A minibinder for the transcription factor NusG

The starting design was a helical minibinder of 75 residues, with its second helix laid against NusG, the transcription termination/antitermination protein of an unclassified Candidatus Arthromitus. All structures here were computed, and every outcome reflects a prediction of interface quality rather than a measurement.

Target: MGDMSYNWYVLHTYSGYENKVKNSLEKLIESNSLHEYILEIVVPIHETIENNSGKIKKISKKVYPGYVFVKMTMSDEMWYRVRNIRGVTGFVGPTGKEAVPLDQEEVRFIESYTDGNRYSLYKVGNSVKIKSGILKGQSVIIREVNYNEKKIKASIDVIGSNIIEIDFCKLDKS

Starting binder: GIFARLRRSPYSLPELIVRDQLRRAPRGMSPRDLLRYLERQAPPAVEGFVRELREYGLSEEEILEEIAEIAREVQ

This is the structural model for those sequences.
Amino acid sequence: MGDMSYNWYVLHTYSGYENKVKNSLEKLIESNSLHEYILEIVVPIHETIENNSGKIKKISKKVYPGYVFVKMTMSDEMWYRVRNIRGVTGFVGPTGKEAVPLDQEEVRFIESYTDGNRYSLYKVGNSVKIKSGILKGQSVIIREVNYNEKKIKASIDVIGSNIIEIDFCKLDKS
Amino acid sequence: GIFARLRRSPYSLPELIVRDQLRRAPRGMSPRDLLRYLERQAPPAVEGFVRELREYGLSEEEILEEIAEIAREVQ
């Protein structure tokens, strides 16, 4: 069993396939219910200003053409599923065979291109039902999500009083 | 070379992308041609990598040799 923590990994793609690979990853998440394994996908875009014959216009360029960034839990199964997406040539690593997670500074850089964990099942403001334990059957409103600890802070009421902390494993995803 | 060993872990994102691009580069390129290749393929990554090497104290010629040495390693 692999490490259940989330890390950012880099995929190499054919040039021009970056957005197609992102769309294919999104479809993989939906068709295989991988929302707890893949949290975010980024293709970084940089806007530049070009002066052509006195005309000023904004041009959007990919910061790393041929590369897609994925926040995910790594395992042999996840590696295989992602590696086999059409347009993906592999994960980026020192030898080309392994995937190397980005360090903290690089994570801050990549996360500046996204507002959060877009594909997560657990989003602030959503209602979820507790599926086990003393509070089984209770619906709660998510107030905070801690992905590394795999917990939410939630409340029963709309105002957000009486915050409780609940493990992901106790939540009903359906 | 010896400078490559001093930069063993962890790999920065600029270096990871430079390594990936050099693995894909045509064989037999001169060090200067490899740098030009990187500048076309991944400008921000090669810019970041070169800056890291300069901050470490490498001269322009030492940077070119490091790039060529990485290419030999990954190809």
């Amino acid at each position: 069993m692999g490490d259940m923590s989330y890390n950012w990994y880099v995929l190499h793609t054919y040039s021009g396939y970056e957005n197609k690979v992102k769309n294919s990853l999104e479809k993989l998440i939906e068709s295989n219910s991988l929302h707890e394994y893949i949290l975010e996908i980024v293709v970084p875009i940089h806007e530049t200003i070009e002066n052509n014959s006195g005309k000023i216009k904004k041009i959007s360029k990919k910061v790393y053409p041929g590369y897609v960034f994925v926040k995910m839990t790594m395992s042999d199964e996840m590696w295989y599923r992602v590696r086999n997406i059409r347009g993906v040539t592999g994960f980026v690593g020192p030898t080309g065979k392994e995937a190397v997670p980005l360090d903290q500074e690089e994570v801050r850089f990549i996360e500046s291109y996204t507002d959060g964990n877009r594909y997560s099942l657990y989003k602030v403001g959503n209602s979820v039902k507790i599926k086990s334990g003393i509070l089984k059957g209770q619906s709660v409103i998510i107030r905070e999500v801690n992905y590394n600890e795999k917990k939410i802070k939630a409340s029963i009421d709309v105002i957000g009083s009486n915050i409780i902390e609940i493990d992901f494993c106790k939540l009903d995803k359906s | 070379g010896i400078f490559a060993r001093l930069r063993r872990s962890p790999y920065s994102l600029p270096e990871l992308i430079v390594r990936d691009q050099l693995r894909r580069a045509p064989r037999g390129m001169s060090p200067r041609d490899l740098l030009r290749y990187l500048e076309r393929q991944a400008p921000p990554a090669v810019e970041g990598f070169v800056r890291e090497l300069r901050e470490y104290g490498l001269s322009e010629e030492e940077i070119l040799e490091e790039i060529a040495e990485i290419a030999r390693e990954v190809q």

Along that helix, Leu13 and Ile17 met an aromatic patch formed by the target's Tyr64, Tyr67 and Phe69, while Leu16 and Arg23 lay against a target loop around Pro94. Asp20, Gln21 and Arg24 supplied hydrogen bonds. Each round began from the parent sequence, the best design up to that point, and was compared with it.

The first round tried p.Leu16Met, where leucine rested on the target's Gly93 and Pro94. The modelled interface deteriorated. The pose shifted, and methionine only grazed the target's Val92 and Leu102, suggesting that branched leucine fitted this loop better than a flexible chain.

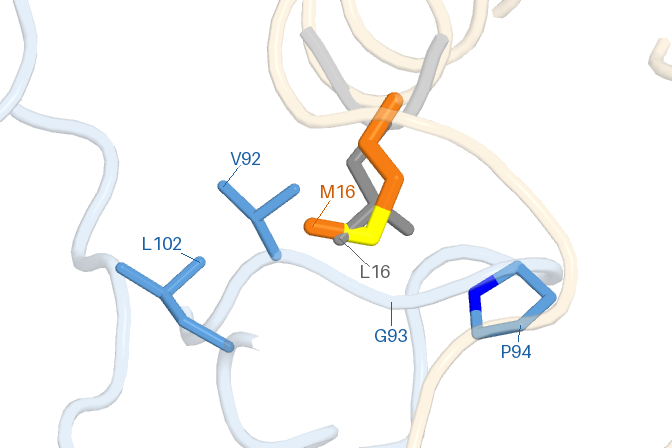
The p.Leu16Met site with target Val92, Gly93, Pro94 and Leu102; the old side chain is gray, the new one orange and the target's residues blue. Throughout, dashed lines are the polar contacts of just the one model drawn; a bond that most other predictions lack is treated as absent in the text.

Next, p.Ile17Glu replaced an isoleucine nestled against the target's Tyr64 and Tyr67. The predicted loss was large, and the binder could not be placed reliably. Burying a charge against aromatic rings was probably too costly.

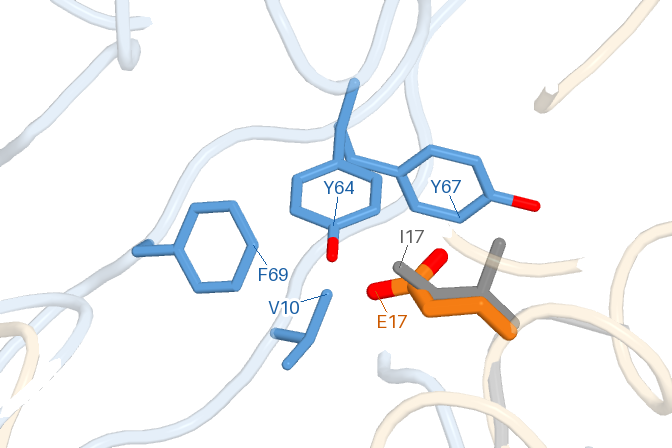
Mutation p.Ile17Glu, overlaid on the parent pose, with target Tyr64, Tyr67 and Phe69.

The third round paired p.Ser9Gly, in a loop, with p.Glu60Asp, in the fifth helix. Neither original residue touched the target consistently. The modelled interaction got stronger, and both mutations were kept. The new residues also stayed clear of the target, but the binder's Arg19 now reached target Pro94. The effect was presumably indirect and could not be assigned to either mutation.

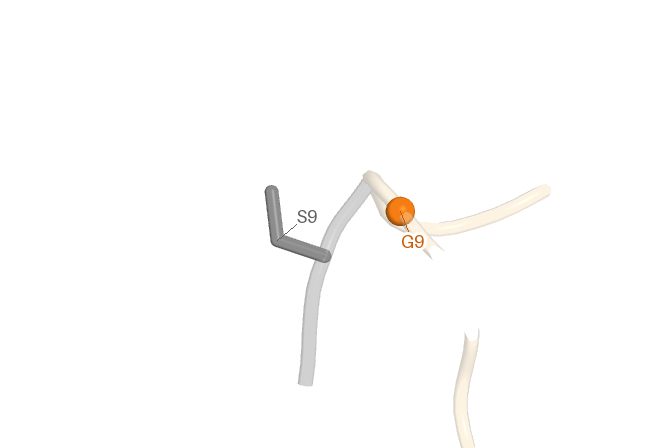
The p.Ser9Gly site, with the old binder overlaid on the new pose.

Then came p.Asp20Glu. The aspartate hydrogen-bonded to the target's Tyr67 and sat against that ring and Val92. The modelled interface deteriorated sharply, leaving no trustworthy pose. Since the charge was unchanged, the likely problem was an extra methylene in a snug site.

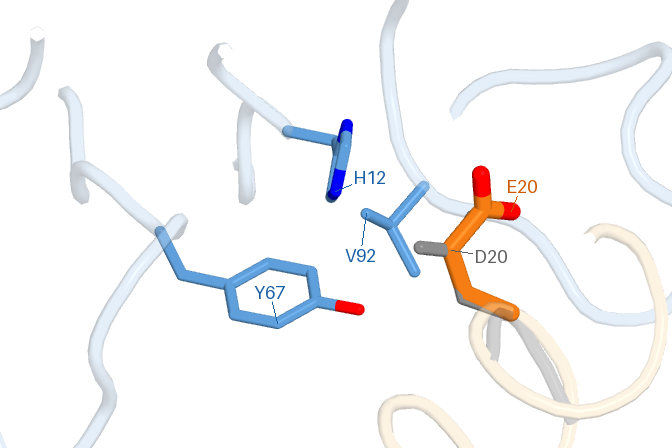
Mutation p.Asp20Glu, overlaid on the parent pose, with target His12, Tyr67 and Val92.

Round five combined p.Leu13Ala and p.Arg24Asn. In the parent, Leu13 contacted the target's Tyr64, Phe69, Glu106 and Phe109, with a backbone hydrogen bond to Glu106. Arg24 leaned on target His12 and hydrogen-bonded to Thr89. A large predicted loss followed, with no dependable placement. Alanine may have left a hydrophobic hollow, and asparagine may have fallen short of its partners.

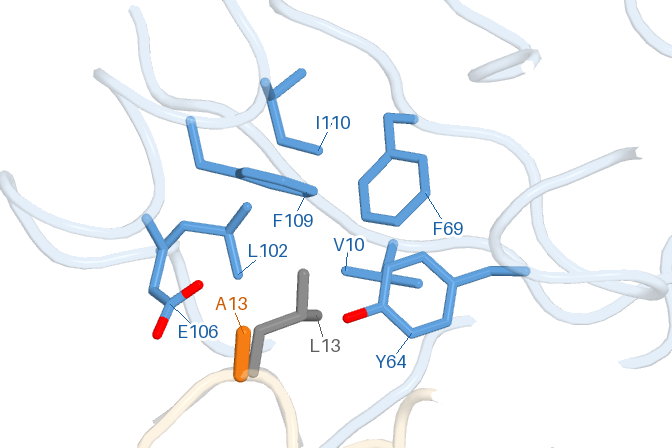
Mutation p.Leu13Ala, overlaid on the parent pose, with target Tyr64, Phe69, Glu106 and Phe109.

Round six brought p.Arg19Trp and p.Gln21Met. Arg19 lay on the target's Pro94 and hydrogen-bonded to its backbone, while Gln21 bonded to target Tyr67. The modelled interaction got much weaker. Tryptophan still met Pro94 and methionine brushed Tyr67, but both hydrogen bonds were gone, and the binder's Leu16 left target Gly93 and Pro94. Nonpolar contact apparently could not substitute for those bonds.

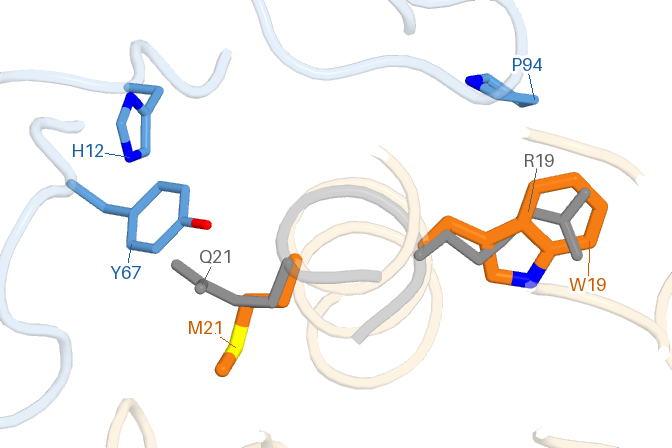
Mutations p.Arg19Trp and p.Gln21Met with target His12, Tyr67 and Pro94.

The following round made p.Tyr11Lys, p.Arg19Thr and p.Gln21Asn. Loop residue Tyr11 joined Arg19 against the target's Pro94, and Gln21 held its bond to Tyr67. The predicted loss was severe, and the binder's position became uncertain. Removing a ring and shortening two polar side chains could each have contributed.

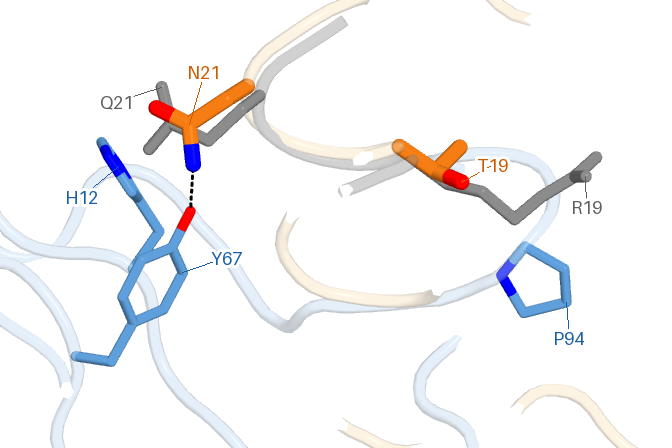
Mutations p.Gln21Asn and p.Arg19Thr with target His12, Tyr67 and Pro94.

In the first helix, p.Ala4Ser altered a residue with no lasting target contact. The modelled interface was essentially unchanged, and the parent stayed. Serine likewise remained outside the interface.

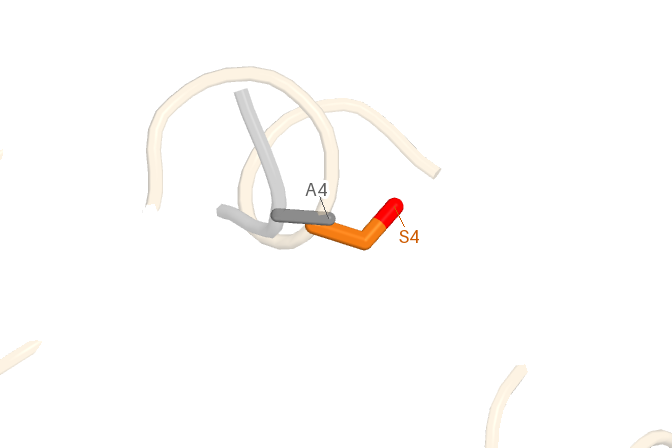
The p.Ala4Ser site, with no target residue close enough to draw.

Round nine tested p.Leu13Trp, at the leucine enclosed by the target's Tyr64, Phe69, Glu106 and Phe109. The modelled interaction weakened drastically, and no convincing pose emerged. Tryptophan was probably too bulky. Together with the earlier alanine variant, which carried another mutation, this suggested a pocket suited to leucine's size.

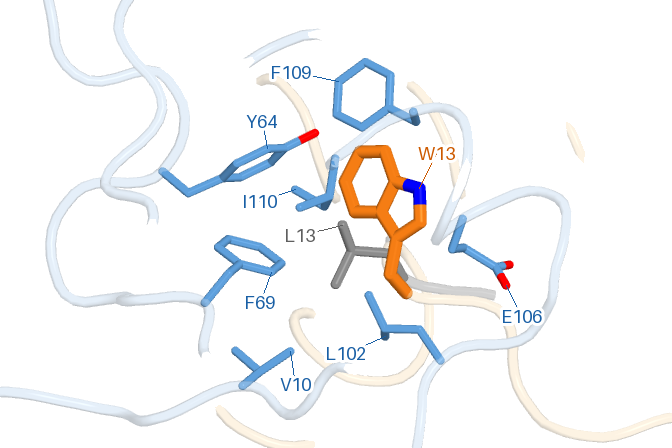
Mutation p.Leu13Trp with target residues including Tyr64, Phe69, Glu106 and Phe109.

Next were p.Ser12Tyr and p.Arg23Gln. Loop residue Ser12 skimmed the target's Glu106, and Arg23 rested on target Gly96. The result was a predicted loss. Tyrosine still only skimmed Glu106, and glutamine made faint contact from Gly93 to Gly96. The binder's Tyr11 gained target Val100, but Leu13 lost Phe109. That loosening of the pocket may have mattered, though either mutation could have caused it.

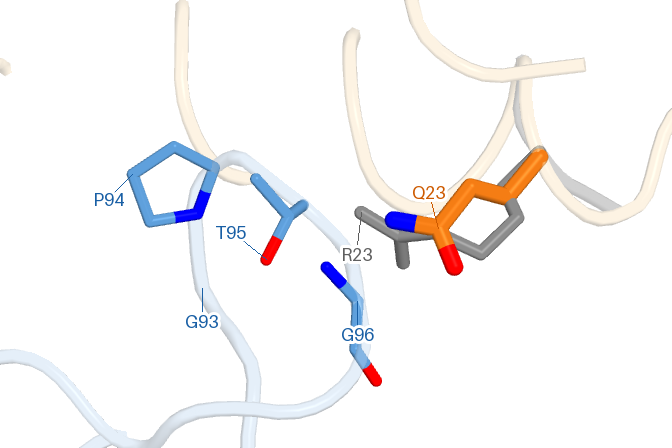
Mutation p.Arg23Gln with target Gly93, Pro94, Thr95 and Gly96.

Round eleven joined p.Pro10Arg with p.Ala45Val. Loop residue Pro10 sat against the target's Asp103, while Ala45, in the fourth helix, lightly touched target Tyr64. The modelled interface deteriorated. Valine pressed more fully on Tyr64, but arginine scarcely met Asp103 despite their opposite charges, and Leu13 again lost Phe109. Removing proline may have relaxed the loop leading into Leu13, or valine may have nudged the binder aside.

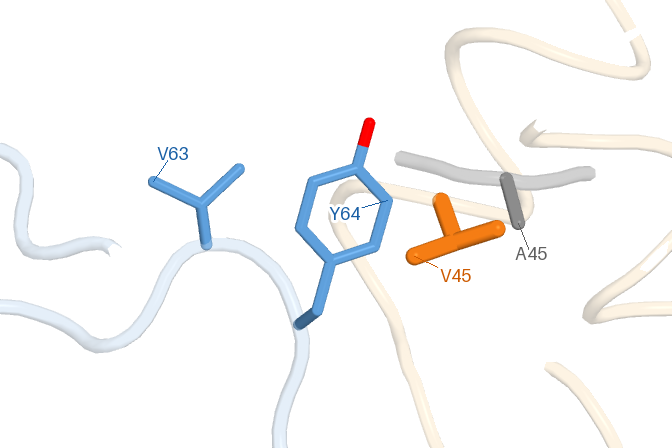
Mutation p.Ala45Val with target Val63 and Tyr64.

Also in the fourth helix, p.Pro44Asn replaced a proline in glancing contact with the target's Val63 and Tyr64. This gave a predicted gain and entered the parent sequence. Asparagine hydrogen-bonded to the backbone of Val63. Its amide offered the target loop a polar partner that proline could not, which probably explained the gain.

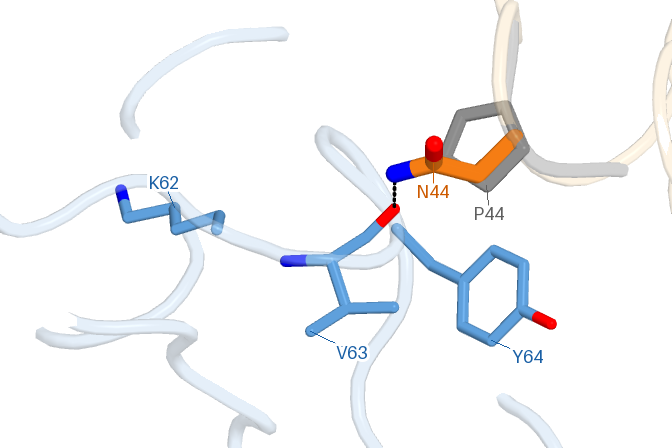
Mutation p.Pro44Asn with target Lys62, Val63 and Tyr64.

Round thirteen combined p.Gln21Thr and p.Arg23Gln, at the residues that bonded to target Tyr67 and lay on target Gly96, respectively. The modelled interaction became far weaker, without a reliable pose. Threonine was probably too short to reach Tyr67. Every Gln21 replacement had accompanied a large predicted loss, although none was tested alone.

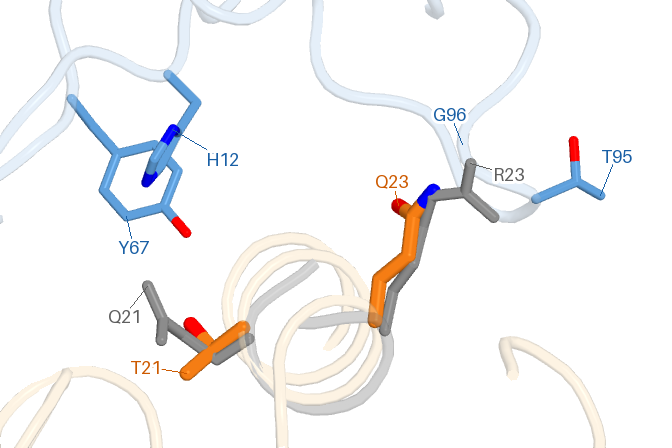
Mutations p.Arg23Gln and p.Gln21Thr, overlaid on the parent pose, with target His12, Tyr67, Thr95 and Gly96.

Then came p.Glu47Arg in the fourth helix, p.Leu58Phe in a loop and p.Ile70Val in the fifth helix, all at sites without regular target contact. The modelled interface improved, and all three were carried forward. None of the new residues engaged the target, but the binder's Leu16 gained contact with target Val100. A subtle adjustment of the fold was plausible, with no way to credit one mutation.

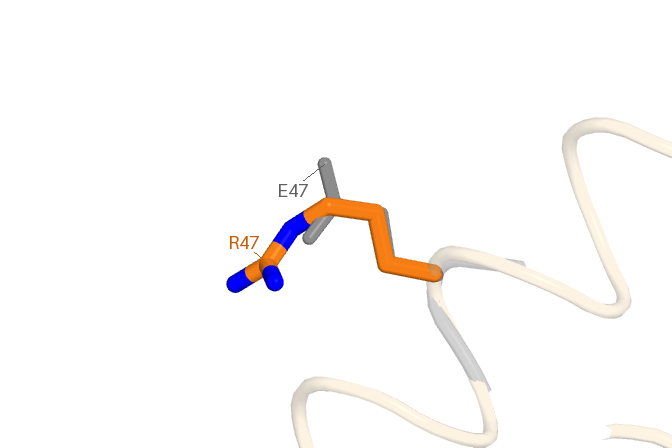
The p.Glu47Arg site, with no target residue close enough to draw.

Round fifteen introduced p.Arg23Ala, p.Met29Leu and p.Val50Ala. Of the original residues, only Arg23 contacted the target, at Gly96. The modelled interaction held about steady, and the parent was retained. None of the replacements made lasting contact, so the arginine's hold on Gly96 appeared dispensable.

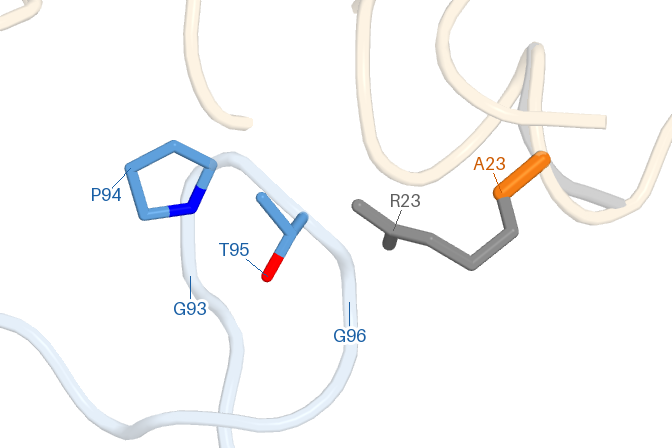
Mutation p.Arg23Ala with target Gly93, Pro94, Thr95 and Gly96.

The pairing of p.Pro10Ala and p.Arg23Asn changed the residues touching target Asp103 and Gly96. There was a predicted loss, and neither replacement kept its contact. Because alanine had been tolerated at position 23, the missing proline was the likelier cause, though a penalty from asparagine remained possible.

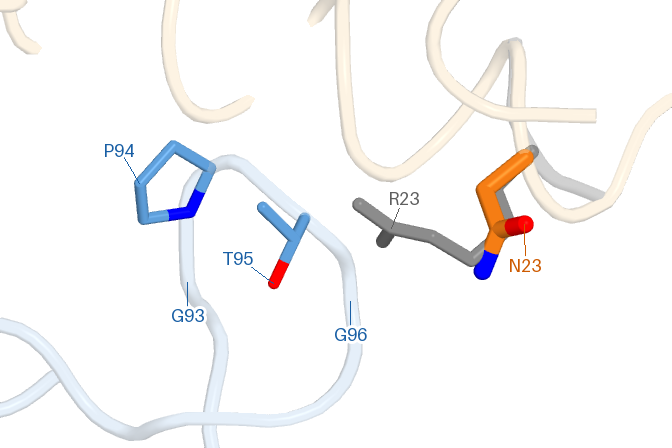
Mutation p.Arg23Asn with target Gly93, Pro94, Thr95 and Gly96.

In round seventeen, p.Val46Ala trimmed a fourth-helix residue that had no consistent target contact. The modelled interface was little changed, and the mutation was not kept. Alanine made no lasting contact either.

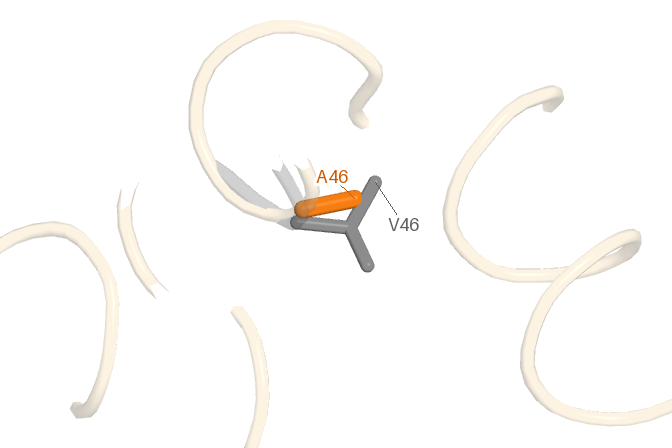
The p.Val46Ala site, with no target residue close enough to draw.

The best design was therefore the one from round fourteen, carrying p.Ser9Gly, p.Pro44Asn, p.Glu47Arg, p.Leu58Phe, p.Glu60Asp and p.Ile70Val. Its interface was confidently predicted and represented a large predicted gain over the start.

Final binder: GIFARLRRGPYSLPELIVRDQLRRAPRGMSPRDLLRYLERQAPNAVRGFVRELREYGFSDEEILEEIAEVAREVQ

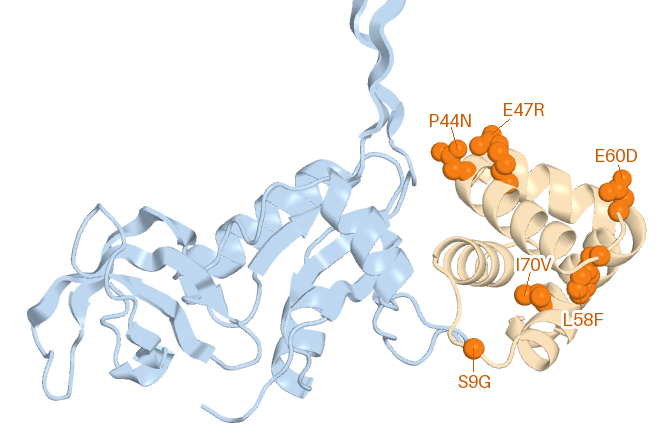
The final complex, with the target pale blue, the binder pale orange and side chains that differ from the start as orange spheres.

For this target, the predictions favored a helix with closely fitted aliphatic side chains: Leu13 in the pocket by the target's Phe69 and Phe109, Leu16 on the Pro94 loop, and Ile17 against Tyr64 and Tyr67. They also favored short Asp20 bonding to target Tyr67, and Asn44 bonding to the backbone of target Val63. Evidence from combined mutations supported keeping the binder's Pro10 and Tyr11, along with the long polar side chains of Arg19, Gln21 and Arg24, whereas Arg23 seemed optional. The changes to avoid, on these predictions, were extra bulk at position 13, methionine at 16, a negative charge at 17, a longer acid at 20, and shorter or nonpolar replacements for the hydrogen-bonding residues.